# Designing a minibinder for a zinc ribbon protein

The target is a bacterial C4-type zinc ribbon domain-containing protein.

Target sequence: MKSLTEKLLVLQDIEIKLKEIRSEDYLKAGFTINEEKLLEIESYKQKLESEIPPNYLRKFKALFNKYSRAVASVYENTCTNCFSKLPTGIKKPLENELIFCNVCGMILYFP

Starting binder: MSRVRELLAPLLAVYLAVLEGPKGDEELRAEAEREIREAFEEAARIDDLVEADRVLEERVRAVFVRYVLQRRQ

Predicted starting complex, target first:
């Protein structure tokens, strides 16, 4: 079973890769995309989104629009998006919860 | 089946969708698909999802670059 953070990481990676393969650079390089496969991927993406509380999905989409990412890893108690240190006591959330950076608002992933 | 493998599988599907394409390149496409699936198996053995995704992405980009260069024949 995926934690909420893990679901958002998968969603983020799918969105980034879809954006990349739909870019003009890919089209100019001669890549084509099977439409049936693309529809299957979009269907999977929509299923994944349905498993995420709507308020969190809205925050994810807003962050992704702003930063082209929505989830930042934590490294040595530091948010890797804004490089601010996390407050004392911040730790890995429960599987159905998210933790956000208090400075930039990114969703935090604790590896 | 590992947790990382389960989480990576949708990403593999995205990459394979990119390869379905032009006629006359069936052998190149099959080789590229095999290499991408090998990269997926390597990445799936890594315990950290973020690191596994990085490894998969790096390996797959190398495959795509070679595929583009070989198609220009």
């Amino acid at each position: 079973m995926k934690s909420l953070t893990e679901k958002l990481l998968v969603l983020q990676d799918i969105e980034i890769k879809l954006k990349e393969i739909r870019s003009e650079d890919y089209l100019k390089a001669g890549f084509t995309i099977n439409e049936e496969k693309l529809l299957e991927i979009e269907s999977y993406k929509q299923k994944l989104e349905s498993e995420i509380p709507p308020n969190y999905l809205r925050k994810f989409k807003a962050l992704f629009n702003k930063y082209s990412r929505a989830v930042a890893s934590v490294y040595e108690n530091t948010c890797t998006n804004c490089f601010s240190k996390l407050p004392t006591g911040i730790k890995k959330p429960l599987e159905n919860e998210l933790i956000f950076c208090n400075v930039c608002g990114m969703i935090l992933y604790f590896p | 089946m590992s947790r990382v493998r389960e989480l990576l599988a949708p990403l593999l599907a995205v990459y394979l969708a990119v390869l379905e394409g032009p006629k006359g390149d069936e052998e190149l496409r099959a080789e590229a698909e095999r290499e991408i699936r090998e990269a997926f198996e390597e990445a799936a053995r890594i315990d950290d999802l973020v690191e596994a995704d990085r490894v998969l992405e790096e390996r797959v980009r190398a495959v795509f670059v070679r595929y583009v260069l070989q198609r220009r024949q």

All structures and binding effects here are computed estimates that only experiments could confirm.

## Around the target's Asp13 and Tyr109

Q: What do P22A, R37Y and D53N do together? Binder Pro22 grazes target Thr32, and Arg37 has no lasting contact. Binder Asp53 forms a salt bridge with target Lys17 but lies near the target's negative Asp13.

A: The mutant comes out ahead in the prediction and becomes the parent, the design that further swaps build on. Ala22 rests against target Phe31, Tyr37 stays off the interface, and Asn53 hydrogen-bonds to target Asp13. Binder Asp48 also gains a hydrogen bond to target Tyr109. Relief of charge repulsion may help, though no swap can be credited alone.

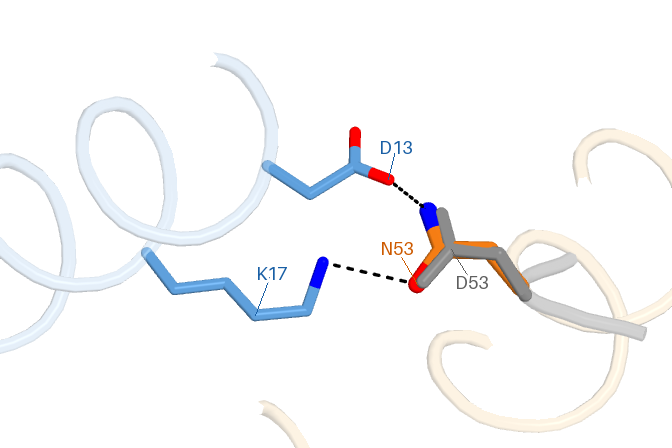
D53N beside target Asp13 and Lys17, with the old side chain gray, the new one orange and target residues blue. In every panel, a dashed line is a polar contact in that particular model; the text follows the consensus of the predictions, so the two can differ.

Q: How does L49F fare? Binder Leu49, in the third helix, packs against target Leu9.

A: It scores far above the parent and is carried forward. Phe49 still meets Leu9, and its backbone hydrogen-bonds to target Tyr109. The larger ring may seat this end of the helix more snugly.

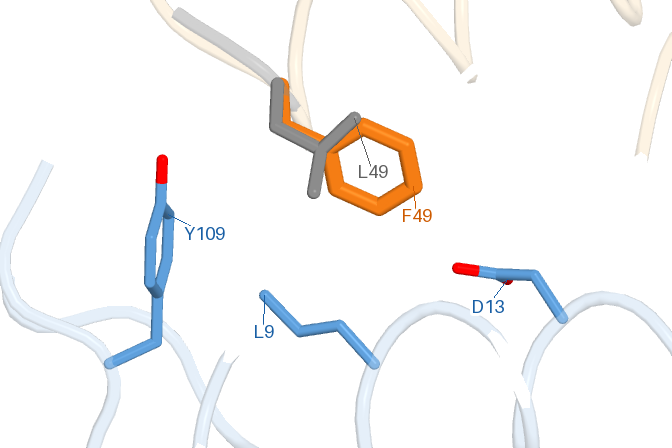
L49F with target Leu9, Asp13 and Tyr109.

## Along the target's helices and the Gly30 loop

Q: What happens with P10E, L11F and F64R? Binder Pro10 touches target Val10 and Tyr44, Leu11 touches target Asp13, Ile14 and Lys17, and Phe64 lies against target Tyr26 and Phe31.

A: The mutant is far inferior by the score, and no reliable binding arrangement emerges. Placing charges on greasy patches and enlarging a packed side chain could each be costly.

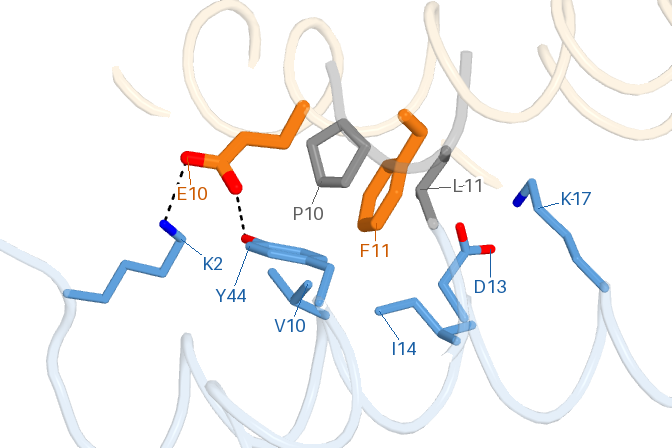
L11F and P10E with target Lys2, Val10, Asp13, Ile14, Lys17 and Tyr44.

Q: What about K23P? Binder Lys23, in a loop, sits against target Gly30, and their backbones share a hydrogen bond.

A: This one comes out behind in the prediction. Pro23 still touches Gly30, but the bond is gone, probably because proline has no backbone NH to donate.

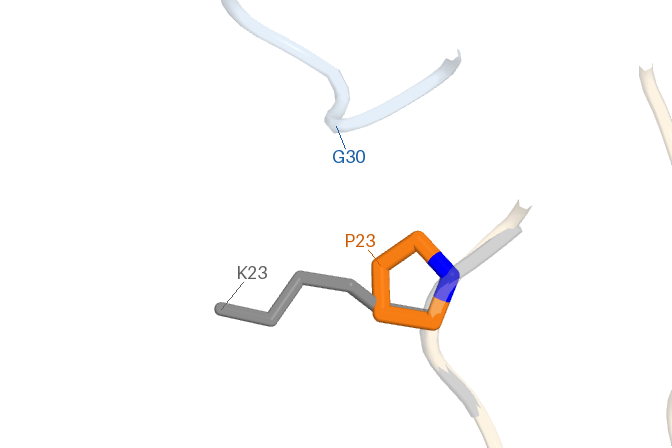
K23P beside target Gly30.

## The start of the binder's third helix

Q: How does V50P compare? Binder Val50 packs against target Leu9 and Tyr109.

A: It scores far below the parent. Pro50 keeps only Tyr109, and binder Asp48 loses its hydrogen bond to that residue. The rigid ring seems to disturb the local fit.

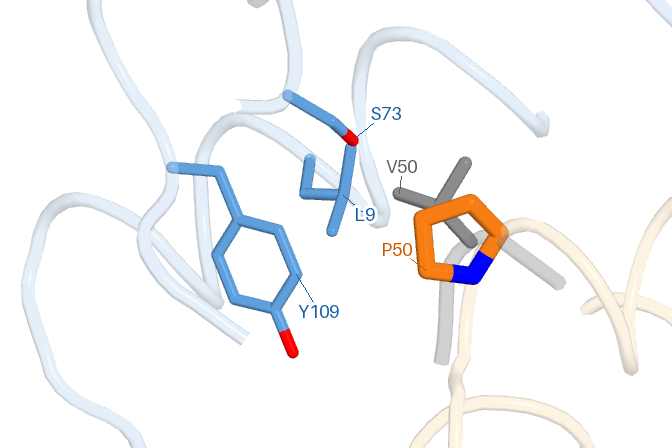
V50P with target Leu9, Ser73 and Tyr109.

Q: What does D48A do? Binder Asp48, in the loop before the helix, hydrogen-bonds to target Tyr109.

A: The prediction puts it far behind. Ala48 makes no lasting contact, and binder Val50 leaves target Leu9 and Tyr109. The aspartate's bond may hold this whole corner in place.

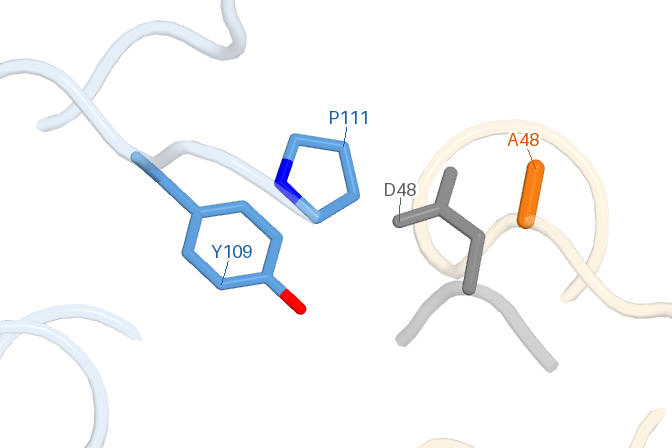
D48A near target Tyr109 and Pro111.

## The target's first helix and Phe31

Q: What follows from L7R, V65F and R71P? Binder Leu7 packs against target Lys2, Glu6 and Val10, Val65 has no steady partner, and Arg71 hydrogen-bonds to the backbone of target Ala29.

A: The mutant is inferior by the score. It docks differently, with Arg7 at target Tyr75 and Pro111, Phe65 on target Glu20, Ile21 and Tyr26, and Pro71 just brushing the target's Gly30 and Phe31. These new contacts apparently cannot replace the original fit.

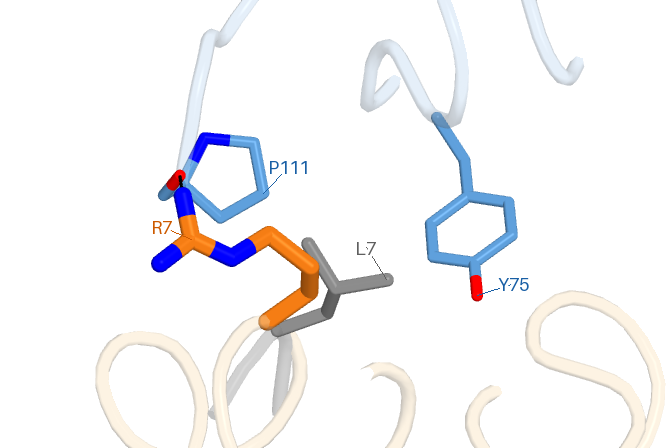
L7R near target Tyr75 and Pro111, with the old binder laid onto the new pose.

Q: Where does V18A land? Binder Val18, in the first helix, touches target Ile21 and Phe31.

A: It scores above the parent and takes its place. Ala18 keeps only Ile21, while binder Tyr15 now reaches that residue too. A smaller side chain may let the helix settle closer.

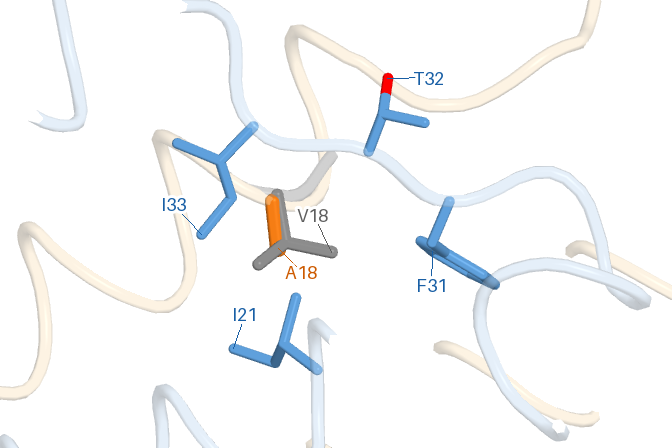
V18A with target Ile21, Phe31, Thr32 and Ile33.

Q: What is the effect of P10F? Binder Pro10 lies against target Val10 and Tyr44.

A: The swap comes out behind in the prediction. Phe10 has the same partners, so the contacts do not explain the drop.

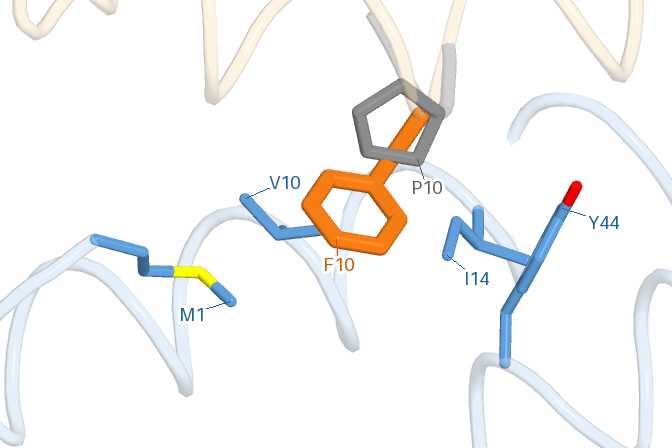
P10F with target Met1, Val10, Ile14 and Tyr44.

Q: And R3A? Binder Arg3 forms a salt bridge with target Glu6 and hydrogen-bonds to the backbone of target Met1.

A: The mutant scores about level with the parent, which stays. Ala3 loses these contacts, suggesting that they add little, as is common for exposed polar pairs.

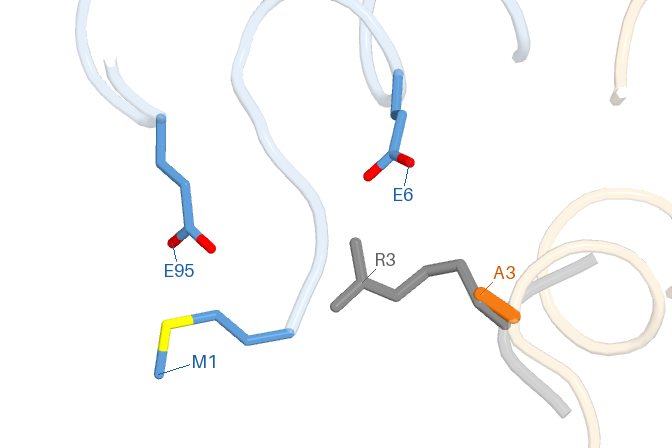
R3A with target Met1, Glu6 and Glu95.

## The target's Ile21 and its charged neighbours

Q: What do A18V, A22P and N53D do as a set? Binder Ala18 touches target Ile21, Ala22 touches target Phe31, and Asn53 hydrogen-bonds to target Asp13 and Lys17.

A: Restoring these starting residues is far inferior by the score. Val18 regains Phe31, Pro22 shifts to target Thr32, and binder Gly21 loses its backbone bond to Thr32. Asp53 bridges to Lys17 but again faces Asp13. Crowding and repulsion may both contribute.

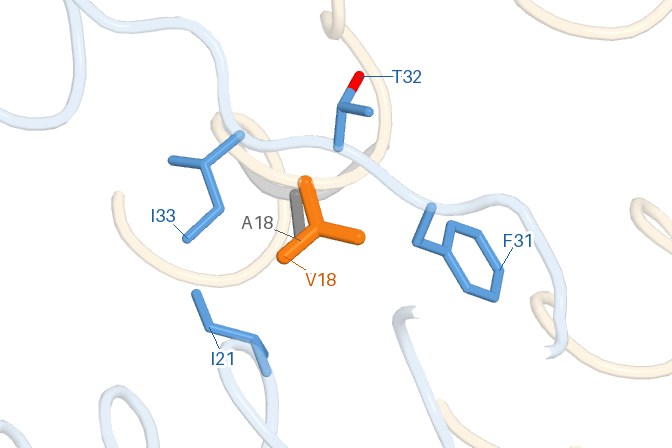
A18V with target Ile21, Phe31, Thr32 and Ile33.

Q: How do R3A, L7R and A18Q combine? Binder Arg3 meets target Met1 and Glu6, Leu7 meets target Lys2, Glu6 and Val10, and Ala18 meets target Ile21.

A: The mutant falls far behind in the prediction, with no trustworthy placement on the target. Since R3A alone is neutral, the long polar side chains at 7 and 18 are the likelier causes.

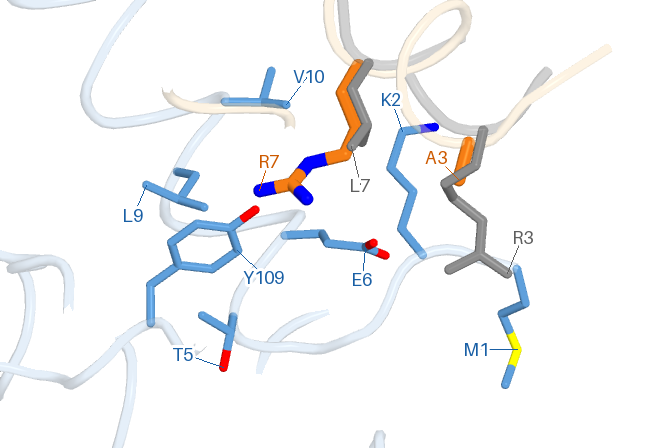
L7R and R3A laid onto the earlier pose, near target Met1, Lys2, Glu6, Leu9 and Val10.

Q: What comes of L7R, N53E and E57R? Binder Leu7 covers target Lys2, Glu6 and Val10, and Asn53 bonds to target Asp13 and Lys17. Binder Glu57 forms a salt bridge with Lys17 while lying near Asp13.

A: This combination scores far below the parent. Arg7 moves to target Leu9 and Asp13. Glu53 pairs with Lys17 but nears target Glu20, and Arg57 sits by the positive Lys17. Binder Pro10 and Leu11 lose target Val10 and Ile14, respectively. Repulsion and disturbed packing probably outweigh the new salt bridges.

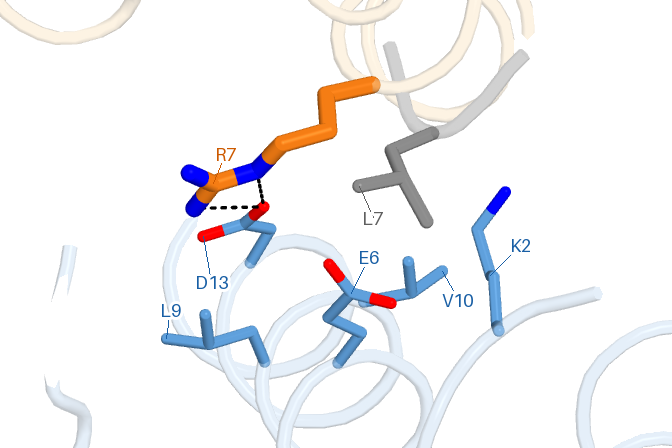
L7R with target Lys2, Glu6, Leu9, Val10 and Asp13.

## The far end of the binder's third helix

Q: What does V68A change? Binder Val68 rests on target Phe31.

A: The prediction is roughly a tie, and the parent is kept. Ala68 only skims target Ala29 and Phe31, but binder Tyr67 now packs on Phe31, perhaps compensating.

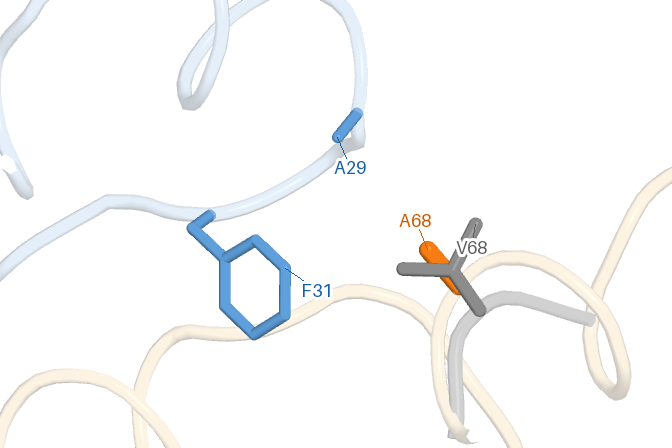
V68A beside target Ala29 and Phe31.

Q: How does R71P do alone? Binder Arg71 hydrogen-bonds to the backbone of target Ala29.

A: By the score it is far inferior. Pro71 has no steady partner, and binder Gly21 loses its backbone bond to target Thr32. The missing arginine bond, a helix distorted by proline, or both could be responsible.

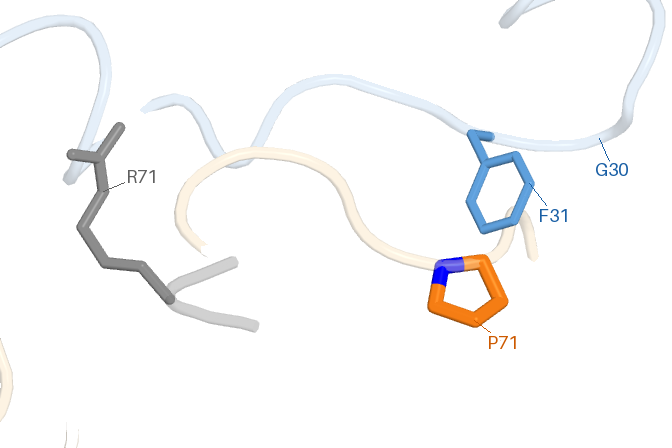
R71P near target Gly30 and Phe31, with the old binder laid onto the new pose.

Q: What about F64Y? Binder Phe64 packs against target Tyr26 and Phe31.

A: It scores about the same as the parent and is not adopted. Tyr64 keeps these partners, so the ring seems to matter more than the added hydroxyl.

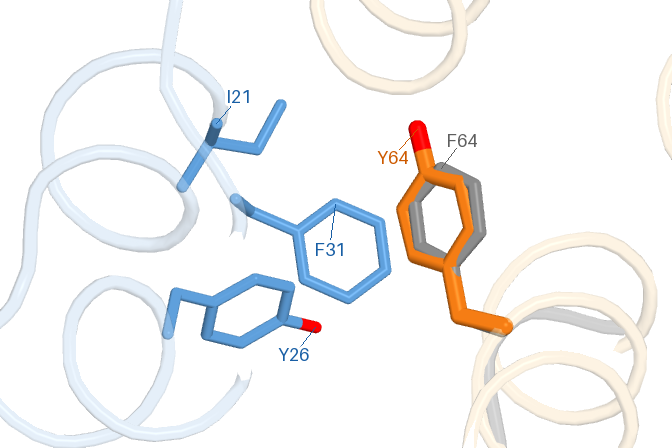
F64Y with target Ile21, Tyr26 and Phe31.

## What this target wants

The best design carries V18A, P22A, R37Y, L49F and D53N. It scores far above the start, and its interface is predicted with confidence.

Final binder: MSRVRELLAPLLAVYLAALEGAKGDEELRAEAEREIYEAFEEAARIDDFVEANRVLEERVRAVFVRYVLQRRQ

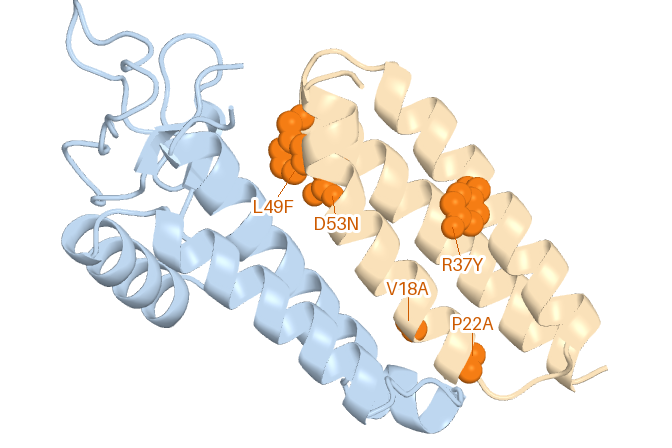
The final complex, target pale blue and binder pale orange, with side chains that differ from the start as orange spheres.

At the target's Leu9 and Tyr109, the predictions favor a hydrogen-bonding Asp48 followed by hydrophobic Phe49 and Val50. On the binder's first helix they favor Pro10 over phenylalanine and a small Ala18 against target Ile21. Around target Phe31, they favor keeping binder Lys23's backbone bond to Gly30 and Arg71's bond to Ala29. Either phenylalanine or tyrosine serves at binder position 64, while Arg3 and Val68 can each become alanine with little predicted change.

Evidence from combined swaps, which is less certain, favors leucines at binder positions 7 and 11, Ala22 against target Phe31, and a neutral Asn53 between target Asp13 and Lys17. The predictions argue against proline at binder positions 23, 50 and 71 and, more tentatively, against charges on hydrophobic patches or beside like charges.